# Fitting a minibinder to an HNH nuclease domain

A phenylalanine sits in a loop directly after two aspartates, putting a greasy ring beside a patch of negative charge. It belongs to our target, an HNH nuclease domain-containing protein, and its prospective partner is a helical minibinder of 94 residues.

Target sequence: MRKHTKIYIKYFDYIADDFIPCEICNSKAVDIHHIKSRGMGGSNKDKIENLMAVCRKCHINYGDKKKHLDWLQKVHNKKIKEQSTRI

Starting binder: DFREHVRSIIRSIERIADRDRGRAPLSEEEIARALRRAERNVEELRNYVDSHDVREDQREILEAFIRVVERLREVVDDPREVRELLREARRALQ

Predicted starting complex, target first:
Amino acid sequence: MRKHTKIYIKYFDYIADDFIPCEICNSKAVDIHHIKSRGMGGSNKDKIENLMAVCRKCHINYGDKKKHLDWLQKVHNKKIKEQSTRI
Amino acid sequence: DFREHVRSIIRSIERIADRDRGRAPLSEEEIARALRRAERNVEELRNYVDSHDVREDQREILEAFIRVVERLREVVDDPREVRELLREARRALQ
């Protein structure tokens, strides 16, 4: 399992074999996408604020496109806020 | 995807019901995390239902699971009651 996937799963309290919803459309996520993908050689981008679960369609439609960065961040910030209030 | 959400909810309840069946029993912290996961899984199913055109029987399943998970928080420390809720959830799928 990749490092950033472990960070995501731990933060949101998932376990192996959990269904992880795409944060955009709620279909099954297939990837933990870096919202900001720029950065040379490993990066500080492996922080939960930058790690977003996406399905294949949403990754293709919105991933790595500069015009969608702010929107992706807004969607993901809502998910983070929801998790932080679940205690 | 509806079916996969449902499976996720069922697995969360099963983990709580079967807390003593694994190689090591679940700690109180692990049980609390499984409960929070069940509650989130139902919220995620509701979000799916609210954002897609689903059949009426699927909406009825969502309503049943909401009731089961609300009750689950009340009885989480009693494995027998949790197993009853698991049976109720499974019946809603039939």

Every structure and outcome described here comes from computation, and none has been measured. Each mutant is built from the best design so far, called the incumbent, and compared with it. The starting binder is the first incumbent, and it has no reliable placement on the target.

## H5N

What is the verdict on H5N? Neutral, by prediction. In the binder's first helix, a histidine ring gives way to a smaller amide that can still form hydrogen bonds. Neither version settles convincingly on the target, so there are no contacts to compare, and the starting design stays.

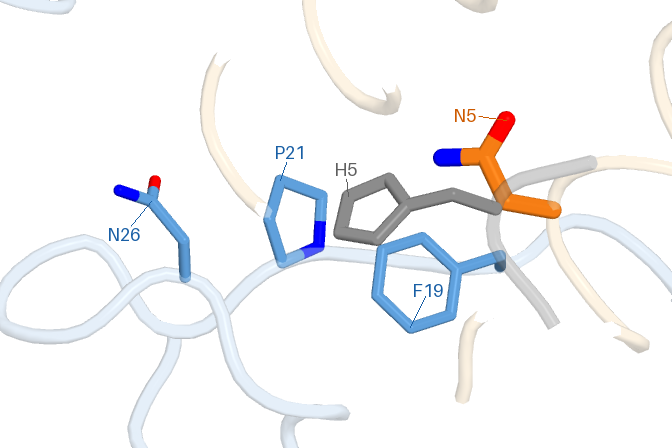
H5N with target F19, P21 and N26, showing the old side chain in gray, the new one in orange and the target's residues in blue. Dashes in these pictures mark polar contacts in a single prediction; the discussion ignores those that don't recur across predictions.

## E4K+R37D

Is the E4K+R37D mutant a weaker or stronger partner for the target? Weaker, the prediction suggests. Both substitutions reverse a charge, toward positive in helix 1 and toward negative in helix 2. With no trustworthy complex before or after, we cannot tell which reversal matters. Both are dropped.

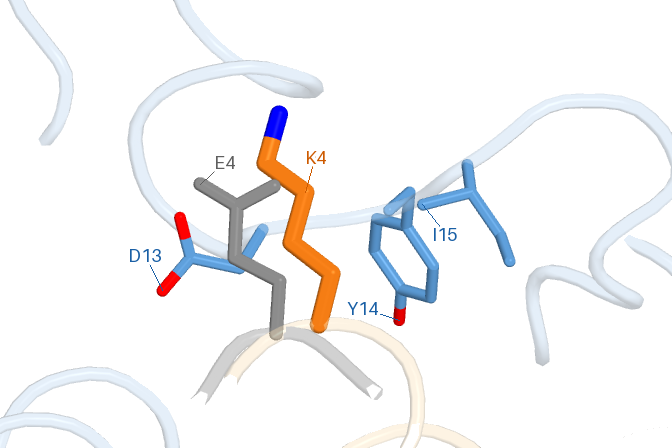
E4K with target D13, Y14 and I15, the old binder overlaid on the new pose.

## E43F

What does E43F do to the interaction with the target? It is predicted to loosen it. An acid on helix 2 becomes an aromatic ring, which generally pays only if it finds a surface to cover. The docking is too uncertain to show whether it does, and the binder keeps E43.

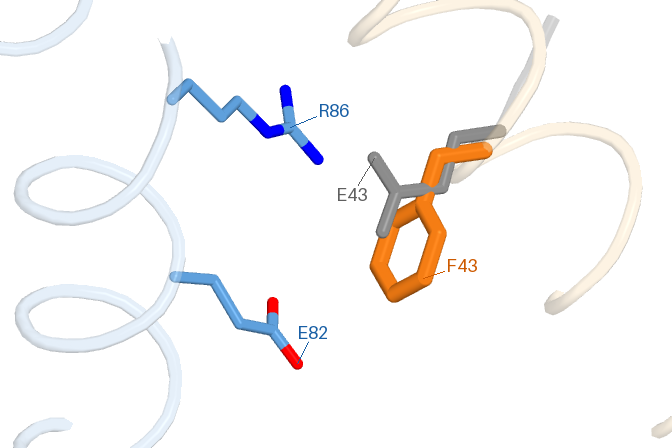
E43F with target E82 and R86.

## R33V+E43H

Suppose R33V+E43H is introduced: what happens to binding? It is expected to weaken. Helix 2 gives up two charged, helix-friendly residues for valine and histidine. That might cost some helical stability, but there is no dependable interface to supply an explanation. The incumbent stands.

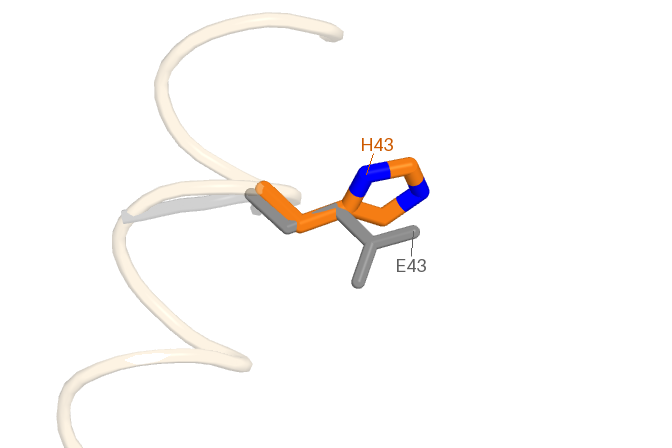
E43H, with the old binder overlaid on the new pose and no target residue near enough to draw.

## R11S+R37L+R40L

Would the binder bind better or worse after R11S+R37L+R40L? Worse, according to the prediction. Helix 1 loses an arginine to serine, and helix 2 loses two to leucine. Shedding positive charge could be a poor match for the target's acidic loop, though this is a guess while the binder's placement remains unresolved. All three arginines stay.

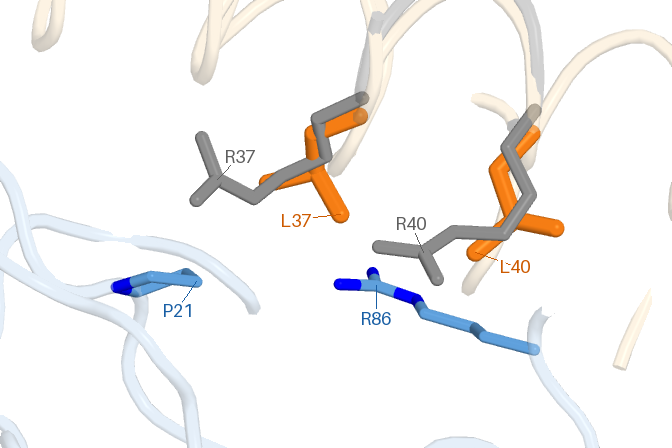
R37L and R40L with target P21 and R86, the old binder overlaid on the new pose.

## R37K

Is R37K expected to increase affinity for the target? No, a decrease is expected. Lysine preserves the charge at this helix 2 position but lacks arginine's flat, hydrogen-bonding guanidinium group. Charge alone therefore seems insufficient, although no reliable contacts show why. R37 is retained in the binder.

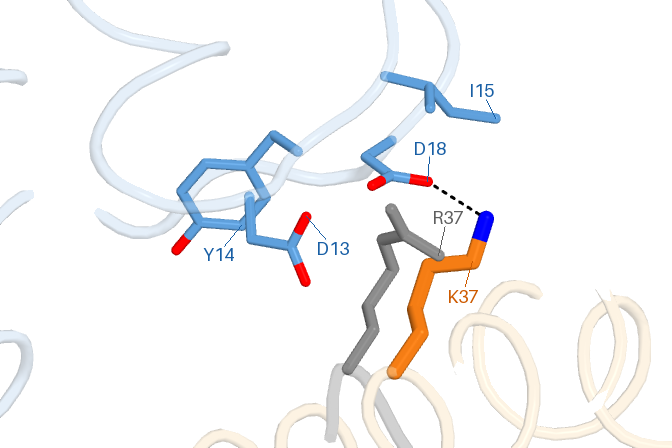
R37K with target D13, Y14, I15 and D18.

## E44W

How should we judge E44W? As detrimental to predicted binding. A flexible acid on helix 2 becomes the bulkiest aromatic side chain, changing size and charge together. Neither design docks clearly enough to separate those effects, and the substitution is discarded.

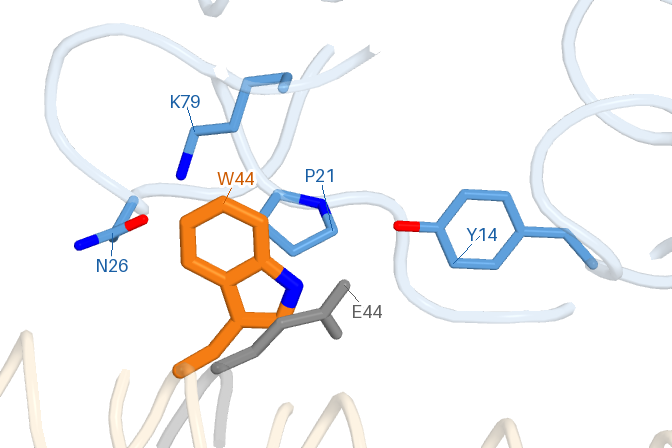
E44W with target Y14, P21, N26 and K79.

## S8A

Does S8A make a weaker or stronger partner? Apparently neither, as computed. Alanine removes a hydroxyl from helix 1 and generally suits a helix well, but the binder still finds no definite position on the target. The starting design remains the incumbent.

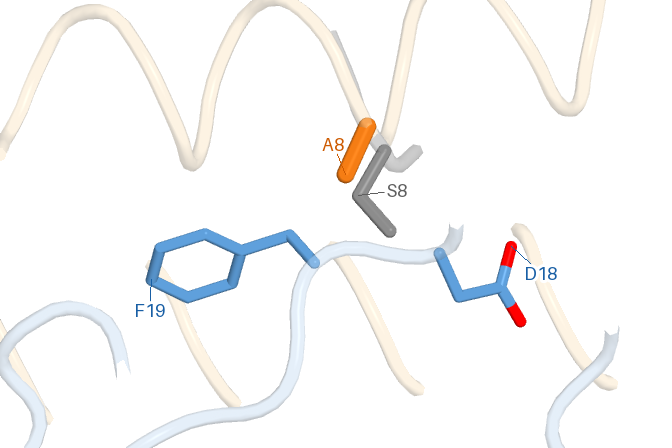
S8A with target D18 and F19.

## N47R

What effect does N47R have on the interaction? It tightens the predicted interaction greatly. Where the asparagine version has no credible placement, the mutant takes up a defined one, with binder R47 on helix 2 forming a salt bridge to E82 on a target helix.

Arginine offers both the reach and the positive charge that asparagine lacks, and the pairing plausibly helps fix the binder's orientation. As the only substitution, N47R earns the credit, and this mutant becomes the incumbent.

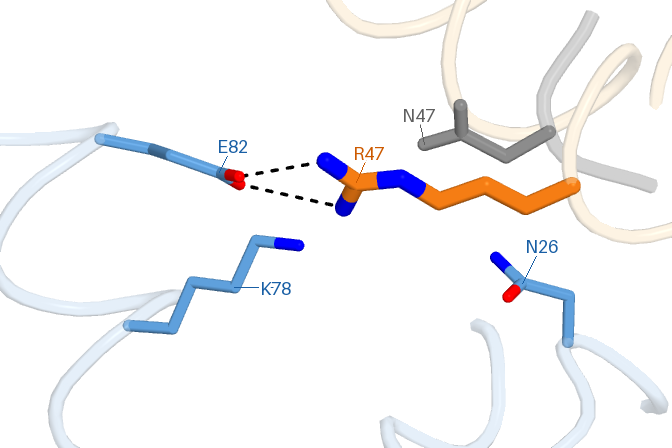
N47R with target N26, K78 and E82.

## E4G+E44K+Y48W

Suppose the binder takes on E4G+E44K+Y48W: how does binding respond? It is predicted to weaken sharply. In the incumbent, binder E4 on helix 1 rests against target F19. On helix 2, binder E44 hydrogen-bonds to target Y14, touches P21 and forms a salt bridge with K79, while binder Y48 lies against target N26 and S27.

The mutant loses its defined placement altogether. Glycine removes a packing side chain, lysine may repel target K79, and tryptophan may crowd the loop, but none can be singled out. All are rejected.

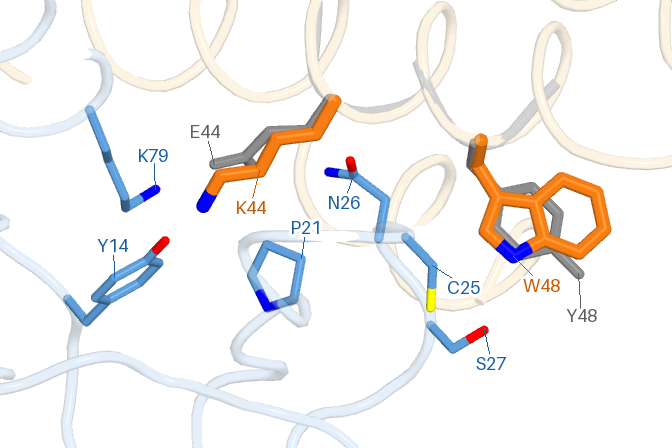
E44K and Y48W with target Y14, P21, C25, N26, S27 and K79, the mutant overlaid on the earlier design's pose.

## N41R+R87E

Would binding be better or worse after N41R+R87E? Better, in the prediction. Binder N41 on helix 2 has no lasting contact, whereas R41 leans on target Y14, forms a salt bridge with D18 and hydrogen-bonds to the backbone of F19. Binder position 87, on helix 4, makes no consistent contact in either form.

Elsewhere, binder R11 gains a salt bridge with target D18. Binder R40 trades a hydrogen bond to target Q83 for one to the D13 backbone and escapes the like charge of target R86. The contacts point toward N41R suiting the acidic loop, but it is not tested alone. Both substitutions carry forward.

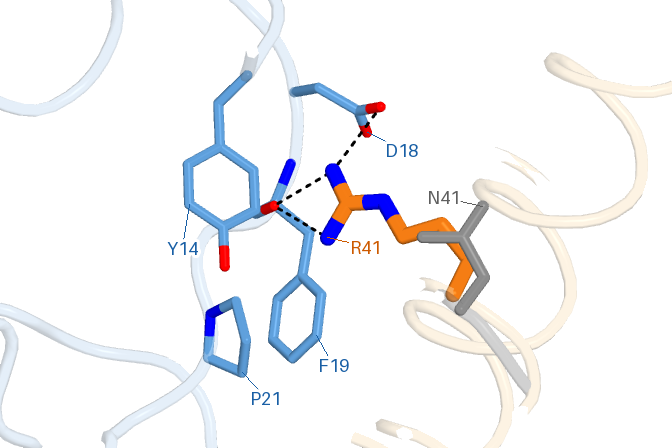
N41R with target Y14, D18, F19 and P21.

## D1E+H5N+E28P

Should we expect D1E+H5N+E28P to raise affinity? Yes, an increase is predicted. At the binder's N-terminus, D1 touches target S27 and hydrogen-bonds to the K28 backbone. The longer E1 keeps those contacts, adds packing against target F19 and K28, and hydrogen-bonds to S27. Binder N5 still meets target F19 but lacks histidine's bond to the N26 backbone. Binder position 28, in helix 2, has no persistent contact before or after.

Binder S8 now lies against target F19 and bonds to its backbone, while binder R41 loses its own bond there. Binder R11 swaps its salt bridge with target D18 for a bond to the D17 backbone. All three substitutions enter the incumbent, their separate shares unresolved.

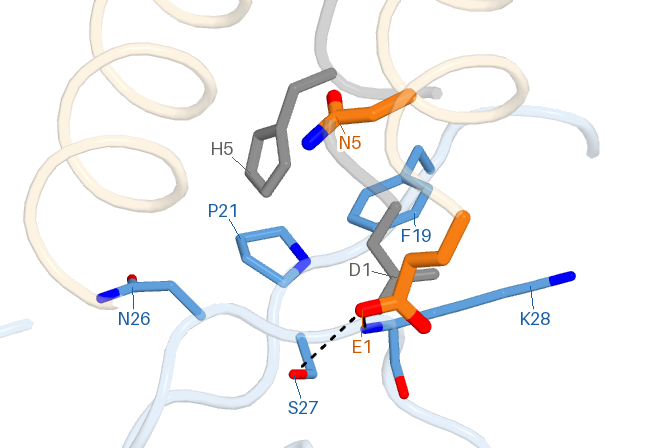
D1E and H5N with target F19, P21, N26, S27 and K28.

## E1D

What is the verdict on E1D? Strongly detrimental, as modelled. Back at the binder's first position, aspartate still touches target F19 and K28 and bonds to the K28 backbone, but it loses hold of S27. Binder S8 stops packing against target F19, as does binder Y48 against target N26, while binder R36 picks up target I87.

The charge is unchanged, so glutamate's extra methylene probably supplies useful reach. This reversal isolates E1 as valuable in the incumbent, and it stays.

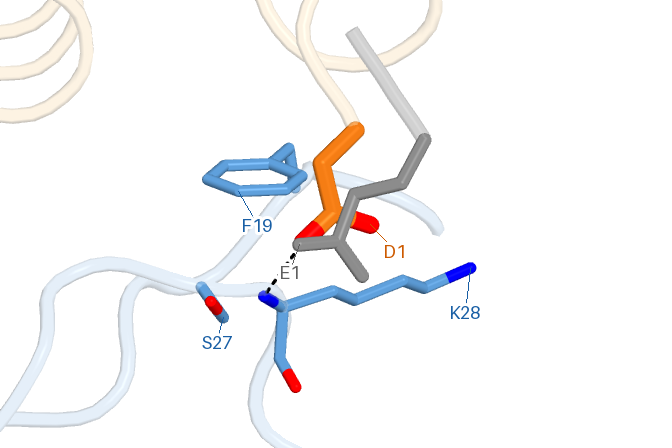
E1D with target F19, S27 and K28.

## N5M+S8T+E44V

Is N5M+S8T+E44V a weaker or stronger partner? Far weaker, by prediction. Binder M5 touches target F19 as asparagine does, but binder T8 loses serine's packing and backbone hydrogen bond there. Binder V44 meets target F19 and P21, giving up glutamate's contacts with Y14 and its salt bridge to K79.

Binder R47 now sits near the like charge of target K79. Other links also vanish: binder R11 to target D17, binder R37's salt bridge to target D13, and binder Y48 to target N26. Greasier side chains seem a poor replacement for this polar network, though the blame cannot be divided. The incumbent holds.

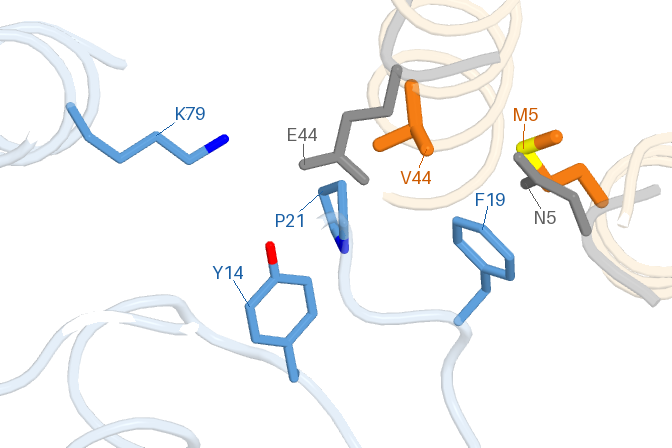
E44V and N5M with target Y14, F19, P21 and K79.

## E1P+S8H+R47M

What does E1P+S8H+R47M do to the interaction? It loosens the modelled interaction severely, leaving no dependable arrangement on the target. Proline removes the N-terminal glutamate that engages target S27 and K28. Histidine adds bulk where binder S8 fits against target F19, and methionine cannot reproduce binder R47's salt bridge with target E82. Any of these could be responsible, and none is kept.

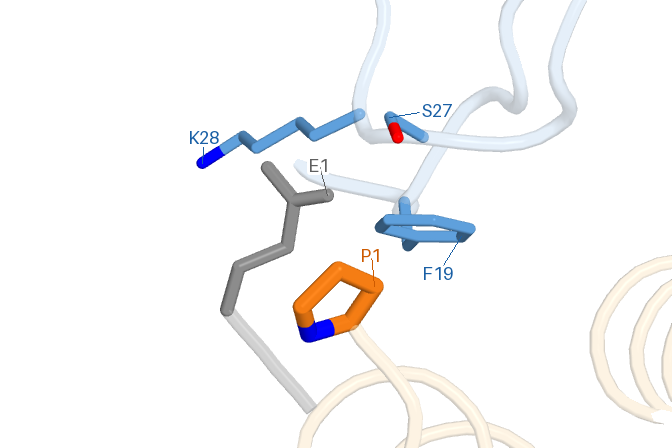
E1P with target F19, S27 and K28.

## S12L

If S12L is introduced, what happens to binding? It is expected to weaken greatly. Binder S12, on helix 1, has no regular partner, and leucine only grazes target I15. Meanwhile, binder S8 loses both its packing and its backbone bond with target F19, and binder R11 loses the target D17 backbone.

The branched, nonpolar side chain may disturb how the helix meets this acidic loop while offering little in return. The mutant is set aside.

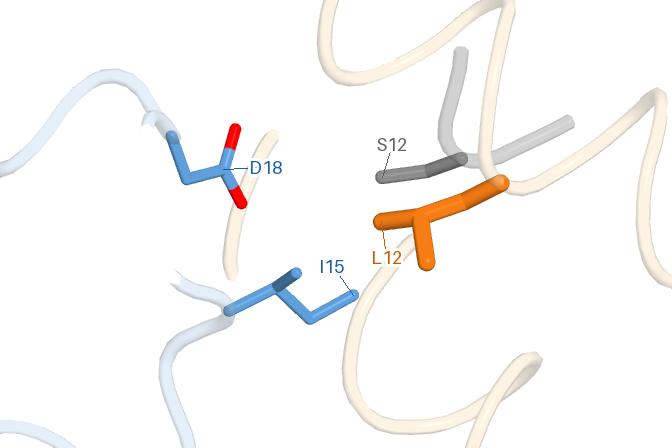
S12L with target I15 and D18.

## S12H

Would the binder bind better or worse after S12H? Better, the computation suggests. Where serine makes no sustained contact, binder H12 nestles against target I15 and hydrogen-bonds to D18. Binder R41 gains packing against target F19, although binder E44 loses its salt bridge with target K79.

Leucine and histidine are both larger than serine, so size alone cannot explain their opposite outcomes. A flat, polar ring plausibly works because it can serve a hydrophobic neighbor and an acid at once. S12H joins the incumbent.

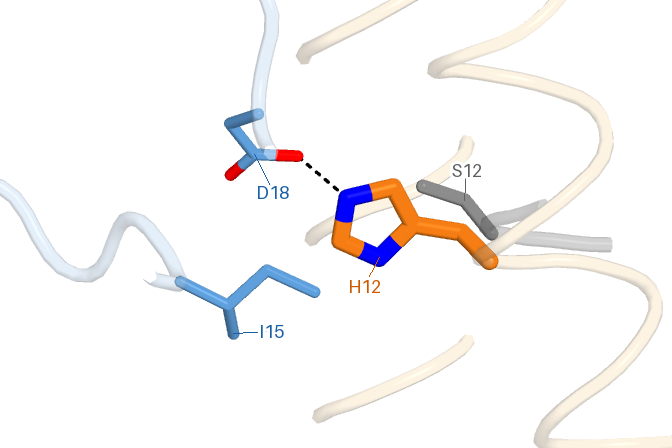
S12H with target I15 and D18.

## R33I

Is R33I expected to increase affinity? No, little change is expected. Binder R33 on helix 2 forms a salt bridge with target D13, and isoleucine makes no lasting contact in its place. Binder R37 and R40 also lose their bonds to the target backbone around F12 and D13.

However, binder R40 gains a salt bridge with target D13, and binder R41 bonds to that residue's backbone and meets target Y14. Neighboring arginines apparently compensate. With no net gain, the incumbent keeps R33.

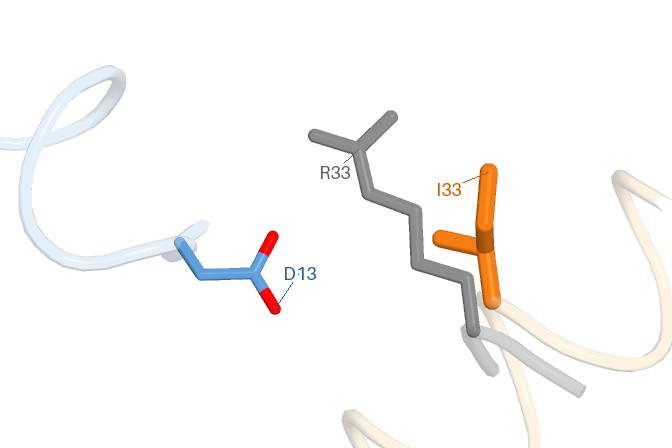
R33I with target D13.

## The resulting design

The best design overall is D1E+H5N+S12H+E28P+N41R+N47R+R87E. It has a confidently modelled interface and is predicted to bind far better than the start.

Final binder: EFRENVRSIIRHIERIADRDRGRAPLSPEEIARALRRAERRVEELRRYVDSHDVREDQREILEAFIRVVERLREVVDDPREVRELLEEARRALQ

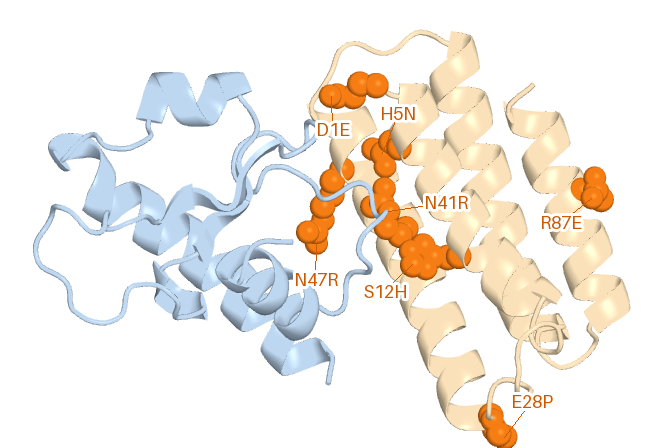
The whole final complex, with the target in pale blue, the binder in pale orange and the side chains that differ from the start as orange spheres.

## What this target wants from a binder

The predictions favor surrounding target F19 with polar side chains that can also pack: binder E1, E4, N5, S8 and R41 all touch it. Position 1 does best with glutamate's reach toward target S27 and K28, and binder E4 pairs with that same lysine. The small serine at binder position 8 bonds to target D18 and the F19 backbone, while binder position 12 favors a histidine spanning target I15 and D18.

Along helix 2, the predictions favor arginine at position 47, opposite target E82. Binder R33, R37 and R40 gather around target D13, though R33 appears dispensable. Binder E44 provides a hydrogen bond to target Y14 and packing against P21, and binder Y48, S51 and H52 cover target N26 and S27.

The single substitutions argue against shortening E1 or placing leucine at position 12. More tentatively, since they come without a reliable complex, they also disfavor lysine at 37 and large aromatics at 43 or 44. The combined ones caution against replacing several polar contact residues at once. Overall, the predictions favor side chains that pack against this target while bringing a charge or hydrogen bond within reach of its partner.